Interviewer: The target is a polymerase beta nucleotidyltransferase domain-containing protein from the Patescibacteria group: MLDEKTINEIKKIIFKYVDGQKDKVFIFGSRATGDGRKFSDVDIGIKSTRELKGEILINIKDACEESNIPYNIDIVDFSNVSKEFSNLALKKIIKLN

The starting antibody Fv is: VH: EVQLVQSGAEVKKPGASVKVSCKASGYTFTDHYMHWVRQAPGQGLEWMGRINPSSGNTNYAQKFQGRVTMTRDTSISTAYMELSRLRSDDTAVYYCARTRGTYWGQGTLVTVSS VL: QSVLTQPPSVSEAPRQRVTISCSGSSSNIERSWVHWYQQLPGKAPKLLIYYDDERQAGVSDRFSGSKSGTSASLAISGLQSEDEADYYCAAKDLSTGERVFGGGTKLTVL

Predicted structure:
Amino acid sequence: MLDEKTINEIKKIIFKYVDGQKDKVFIFGSRATGDGRKFSDVDIGIKSTRELKGEILINIKDACEESNIPYNIDIVDFSNVSKEFSNLALKKIIKLN
Amino acid sequence: EVQLVQSGAEVKKPGASVKVSCKASGYTFTDHYMHWVRQAPGQGLEWMGRINPSSGNTNYAQKFQGRVTMTRDTSISTAYMELSRLRSDDTAVYYCARTRGTYWGQGTLVTVSS
Amino acid sequence: QSVLTQPPSVSEAPRQRVTISCSGSSSNIERSWVHWYQQLPGKAPKLLIYYDDERQAGVSDRFSGSKSGTSASLAISGLQSEDEADYYCAAKDLSTGERVFGGGTKLTVL
């Protein structure tokens, strides 16, 4: 389970690169369902009306890797995933905005 | 075009200090962390530390804690690494590298006394 | 005495496939992204693979990365003479907060 300080640090980094007013950002996968191991990756989904440039996603991952966040952060652009993947992943999420 | 251009080779005596510069161009200097990595002759790569150019905050490898200082001057987009109390096993090529090593400087040979 | 262990050398014939291993621990490879670098003689390192298995722009699809547990691998298919180089893996070690490199692997194409 992620503590609030870690979640706030993740939000601070992500919203430097994406628009908190237009883009939907959320935690999904094992961290959202409660099945995650103590040190498993944190899966972040971004759903935007535009296709995000790959540079943006890499810059977010780089910033997270350089931070004090003690987890690998994986970023998925939900405008670019299959409908089957999206339907499964969105069944349980933790909204970040 | 992103470039990292380092200062020239240096020859130092044991006990001295060296300060290597790394001038960045082709991107916004404060948007990306700068790492310093060294390589002794015939040896592998060794991470020394990194600096956030925006804040100046640093993280140093424990091996170099107390001897290394990483700084930057944002007005000229330049990062610096200073290593003090040099000894012969500090002879190495010193590299700056942006973030995860997407771009590397050309390297700076520092030779500590014969 | 690297935190990450690589074989010191590997060799294989042209057009064949080689793998270079990188062994670490639960505090680094298992929980942190692995990056791979190529260093040609006399040159600065060059990023090949980042975030375990992503190829850097301009890197041939003959190069691929993978990770299982505490071990990572770089695979090079269709070996060419220009692939002769030293190869390094790297990861963050979460117990220290430091980036760590493997000891490097010298690839020879016979």

Where does it sit?

Designer: On the target's helix around K61, D62, E65 and E66, and the following stretch through N68, P70 and N72 to D74. Numbering runs sequentially along each chain. All structures and outcomes here are computed predictions, not measurements.

Interviewer: The first variant is light-chain Y50→T/G97→L. Y50 grazes target I58, and G97 has no steady contact. Does that leave affinity intact?

Designer: Predicted affinity actually increases, making this the incumbent. T50 has no steady partner, but L97 rests against target N68, plausibly adding buried surface that glycine cannot.

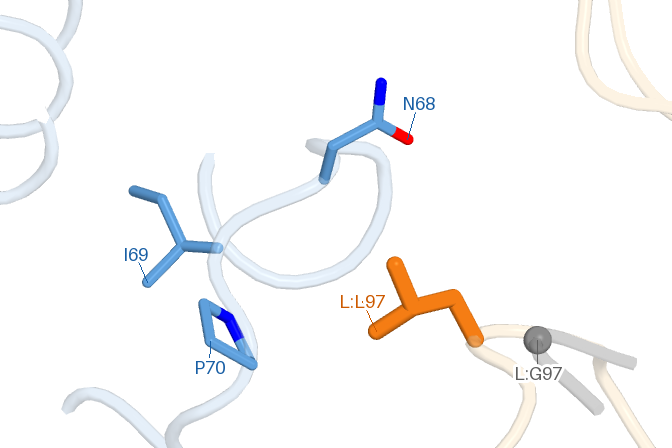
Light-chain G97→L beside target N68, I69 and P70, with old side chains gray, new ones orange and target residues blue. These views use one predicted model apiece and draw its polar contacts as dashes; the text follows the consensus of the predictions, so the two can differ.

Interviewer: Take light-chain S32→Y/Y51→P/L94→K. On the target, S32 brushes N72, Y51 lies against I58 and K61 and hydrogen-bonds to D62, and L94 covers P70 and Y71. Is binding impaired?

Designer: Yes, severely, by prediction. No reliable pose emerges. Losing an aromatic ring and charging a hydrophobic contact could both contribute.

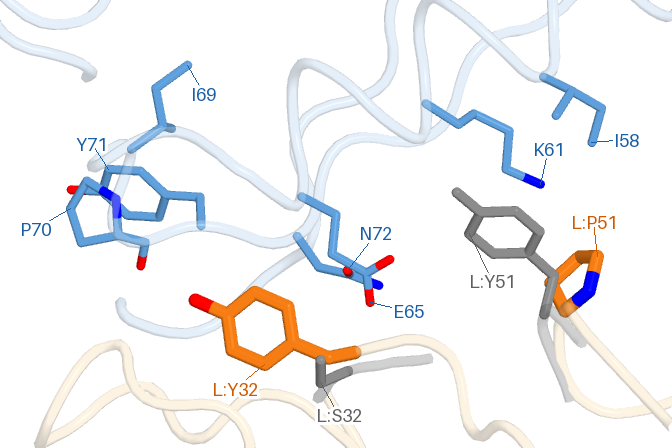
Light-chain Y51→P/S32→Y laid onto the earlier pose, near target I58, K61, P70 and N72.

Interviewer: Heavy-chain Y33 leans on target E66, and light-chain Y51 spans target I58, K61 and D62. After heavy-chain Y33→H/light-chain Y51→L, how well does it bind?

Designer: Probably far less well, with no convincing placement. Leucine lacks tyrosine's flat face, though the histidine may share responsibility.

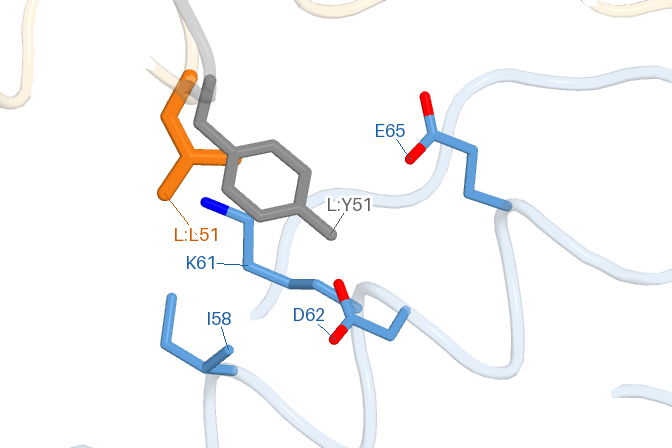
Light-chain Y51→L laid onto the earlier pose, near target I58, K61 and D62.

Interviewer: Consider heavy-chain N59→R/light-chain W33→F/Y51→R. N59 hydrogen-bonds to target N68, W33 contacts target K61, N72 and D74, and Y51 sits as before. Does affinity survive?

Designer: No, predicted affinity drops sharply, and the pose is uncertain. Phenylalanine cannot donate tryptophan's hydrogen bond to target N72, and arginine near target K61 may be repelled.

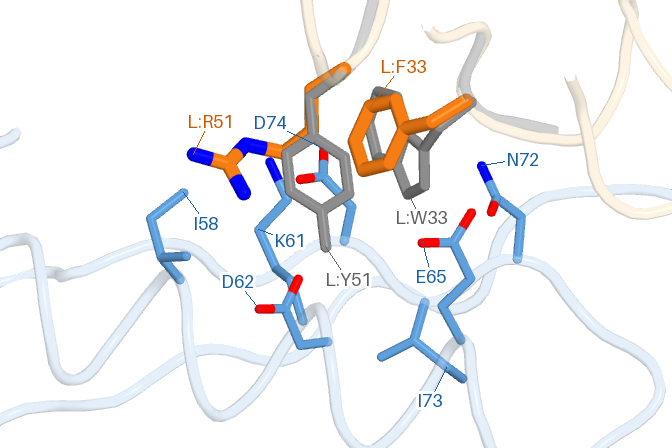
Light-chain W33→F/Y51→R laid onto the earlier pose, near target K61, D62, N72 and D74.

Interviewer: Heavy-chain R100 salt-bridges target D62, which light-chain Y51 also holds. Is binding impaired by heavy-chain R100→G/light-chain Y51→W?

Designer: Yes, the prediction is much weaker, without a dependable pose. Both partners of target D62 change together, so this doesn't establish whether tryptophan alone would fit.

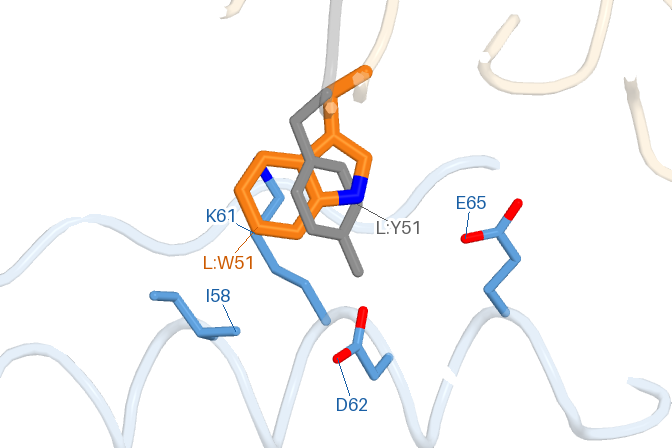
Light-chain Y51→W with target I58, K61, D62 and E65.

Interviewer: How does it bind after heavy-chain H32→K/Y33→T/light-chain S32→G? Those residues respectively graze target N59, lean on target E66 and brush target N72.

Designer: Probably better, so this becomes the incumbent. Heavy-chain K32 hydrogen-bonds to target N59, and the smaller T33 still meets target E66, although heavy-chain R50 loses its salt bridge there. Light-chain G32 remains marginal. Lysine's reach may help, but no edit is isolated.

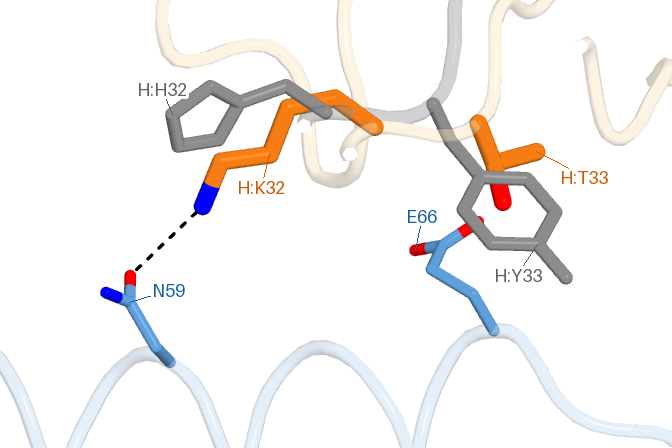
Heavy-chain Y33→T/H32→K with target N59 and E66.

Interviewer: Now heavy-chain N57→D/light-chain Y51→F/L94→Y. N57 has no steady partner, Y51 hydrogen-bonds to target K61 and D62, and L94 covers target P70 through N72. Is affinity intact?

Designer: It is predicted to rise, and all three edits carry forward. Heavy-chain D57 stays unengaged. Light-chain F51 lies against target K61 and D62 without hydrogen bonds, suggesting the hydroxyl is dispensable. Light-chain Y94 keeps leucine's contacts and adds a hydrogen bond to target N72, while light-chain R31 gains one to target P70's backbone. Those additions may explain the gain.

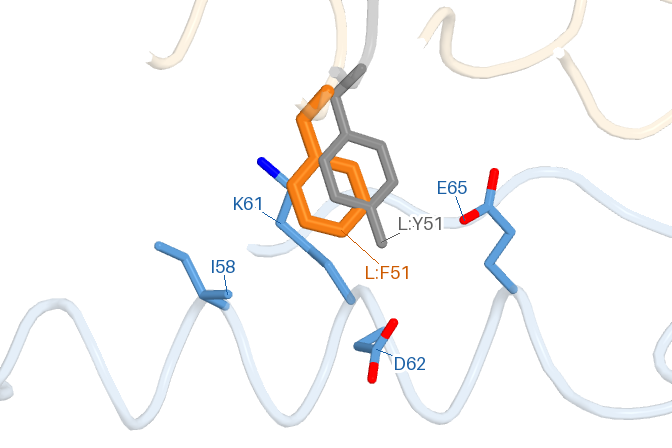
Light-chain Y51→F with target I58, K61, D62 and E65.

Interviewer: Is binding impaired by light-chain E30→V/T50→Y/F51→Y? Of these, only F51 makes steady contact, with target K61 and D62.

Designer: Yes, heavily, in the model, and the antibody sits differently. Y51 now meets target E9, K12 and I13, V30's backbone bonds to target K16, and Y50 has no steady partner. Both tyrosines were present at the start, so these contacts don't explain the shift.

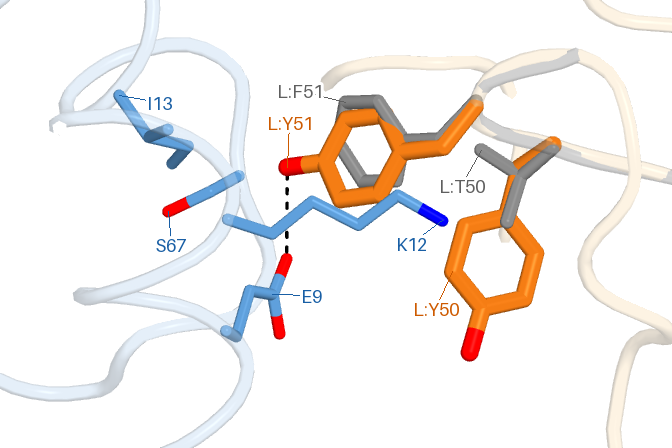
Light-chain F51→Y/T50→Y, with the old binder laid onto the new pose, near target E9, K12 and I13.

Interviewer: Try heavy-chain N59→G/light-chain R31→K/F51→V. On the target, the asparagine bonds to N68, the arginine holds D41, P70 and N72, and the phenylalanine covers K61 and D62. How well does it bind?

Designer: Probably far less well. Glycine and valine lose their contacts, apparently too short to reach. Light-chain K31 keeps target D41 and N72 but drops P70's backbone, and light-chain W33 releases target N72 and D74.

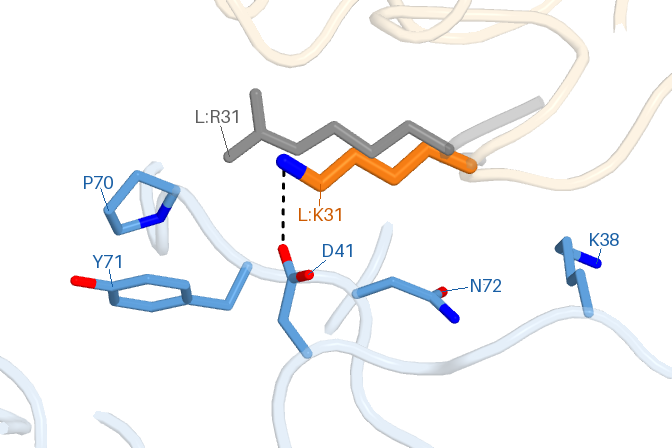
Light-chain R31→K with target D41, P70 and N72.

Interviewer: Heavy-chain T33 hydrogen-bonds to target E66, and light-chain Y94 covers target P70 through N72. Does heavy-chain T33→G/light-chain Y94→P leave affinity intact?

Designer: No, computed affinity falls steeply. G33 only skims target E66, P94 retains just target P70, and the heavy-chain bond to target N68 disappears. Both edits remove a hydroxyl and contact surface, which likely loosens the fit.

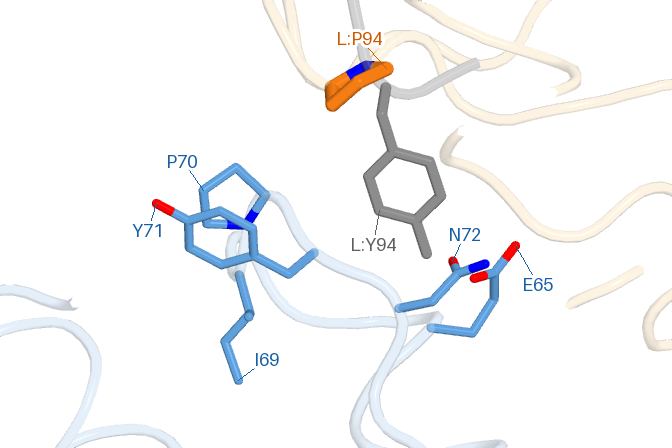
Light-chain Y94→P with target P70, Y71 and N72.

Interviewer: What about heavy-chain M34→I/S54→D/light-chain F51→Y? The first two lack steady contacts, and F51 rests on target K61 and D62. Is binding impaired?

Designer: No, predicted binding is about the same, and the incumbent stays. Heavy-chain I34 is unengaged and D54 grazes target K16. Light-chain Y51 regains target I58 and its hydrogen bonds to D62, while heavy-chain bonds around target E66 reshuffle. Either ring seems acceptable, so tyrosine alone is unlikely to explain the earlier pose shift.

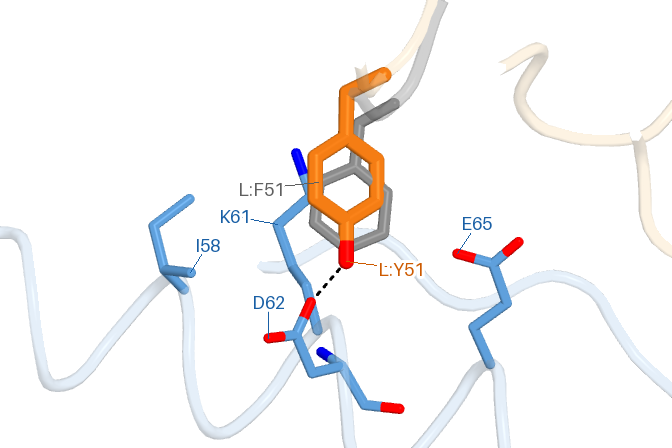
Light-chain F51→Y with target I58, K61 and D62.

Interviewer: After heavy-chain T33→K/light-chain G32→Q/H35→R, how well does it bind? T33 hydrogen-bonds to target E66, G32 brushes target N72, and H35 hydrogen-bonds to target E65.

Designer: Probably much less well. Light-chain R35 salt-bridges target E65, heavy-chain K33 bonds to target E66's backbone, and light-chain Q32 makes only glancing contacts. But heavy-chain N59 loses target N68, and light-chain W33 loses target D74. Longer side chains may displace their neighbours despite complementary charges.

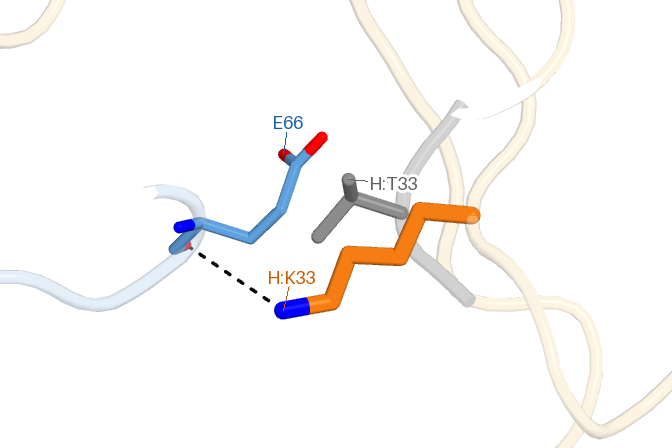
Heavy-chain T33→K with target E66.

Interviewer: Heavy-chain R100 pairs with target D62, and light-chain L97 touches target N68. Does affinity hold with heavy-chain R100→K/light-chain L97→A?

Designer: No, it is expected to plunge, and no trustworthy pose appears. Lysine keeps the charge but lacks arginine's forked hydrogen-bonding group, while alanine offers less surface than leucine. Either could matter.

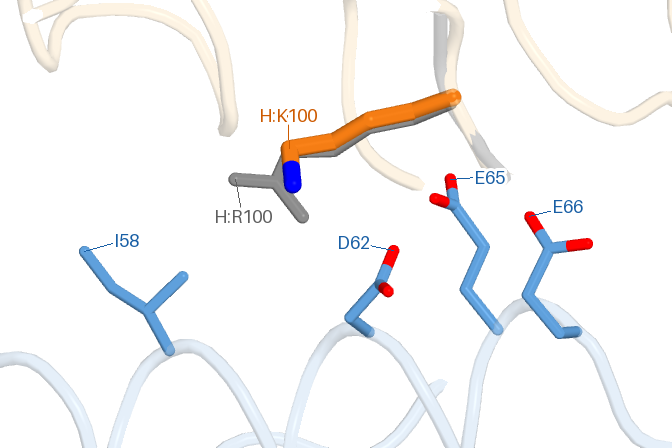
Heavy-chain R100→K laid onto the earlier pose, near target D62, E65 and E66.

Interviewer: Is binding impaired by light-chain G32→Y/R99→N? G32 skims target N72, and R99 salt-bridges target E65 and E66.

Designer: Yes, greatly, by prediction. Y32 reaches target P70, but N99 has no steady contact, and light-chain W33 loses target K61. Removing a positive charge beside two glutamates is a likely cost, and tyrosine may add crowding.

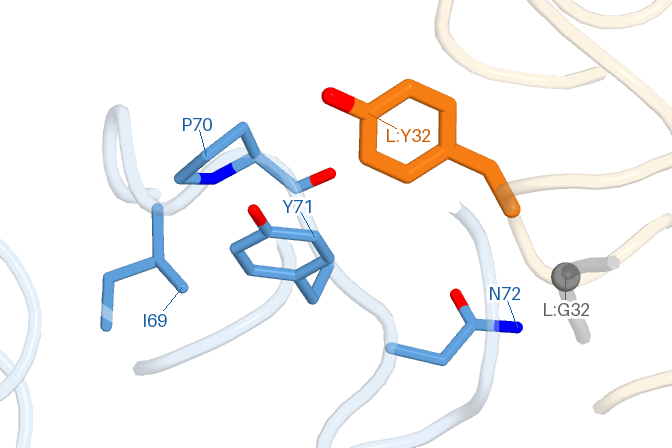
Light-chain G32→Y with target P70, Y71 and N72.

Interviewer: Take heavy-chain D31→W/light-chain W33→N/H35→G. On the target, D31 salt-bridges K16, W33 spans K61, N72 and D74, and H35 bonds to E65. How well does it bind?

Designer: Probably far less well. Heavy-chain W31 meets target Y17, but light-chain N33 makes only faint contacts, G35 has no steady one, and light-chain E54 loses its salt bridge to target K61. One new peripheral contact apparently cannot offset those losses.

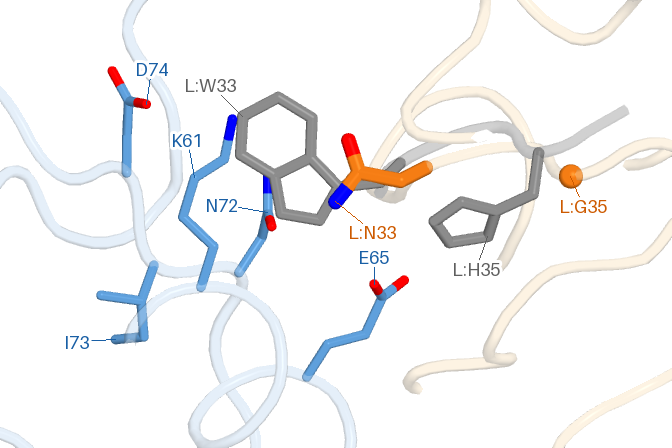
Light-chain W33→N/H35→G with target K61, E65, N72 and D74.

Interviewer: Which design is best overall?

Designer: The incumbent with heavy-chain H32→K/Y33→T/N57→D and light-chain S32→G/Y50→T/Y51→F/L94→Y/G97→L. It is predicted to bind far better than the start, with a confidently modelled interface.

Its sequence is: VH: EVQLVQSGAEVKKPGASVKVSCKASGYTFTDKTMHWVRQAPGQGLEWMGRINPSSGDTNYAQKFQGRVTMTRDTSISTAYMELSRLRSDDTAVYYCARTRGTYWGQGTLVTVSS VL: QSVLTQPPSVSEAPRQRVTISCSGSSSNIERGWVHWYQQLPGKAPKLLITFDDERQAGVSDRFSGSKSGTSASLAISGLQSEDEADYYCAAKDYSTLERVFGGGTKLTVL

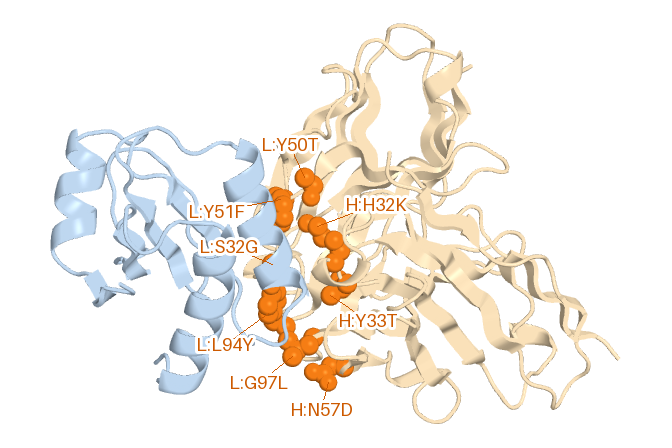
The whole final complex, with target pale blue, binder pale orange and side chains differing from the start as orange spheres.

Interviewer: What does this target want from a binder?

Designer: The predictions favor arginine at heavy-chain 100 for target D62 and at light-chain 99 for target E65 and E66. Those glutamates also take hydrogen bonds from both chains' H35 and heavy-chain T33, with light-chain K92 bonding to the nearby backbone.

They favor light-chain aromatics: phenylalanine or tyrosine at 51 against target K61, tryptophan at 33 across K61, N72 and D74, and tyrosine at 94 over P70 through N72. Target N68 suits light-chain leucine at 97 and heavy-chain asparagine at 59. Around the edge, heavy-chain D31 and light-chain R31, D52 and E54 pair with target K16, D41, K38 and K61 respectively.

They disfavor stripping away these contacts, enlarging light-chain 32, or assuming that any positive side chain will do beside an acid. Since every variant combines edits, each single-position preference remains an inference.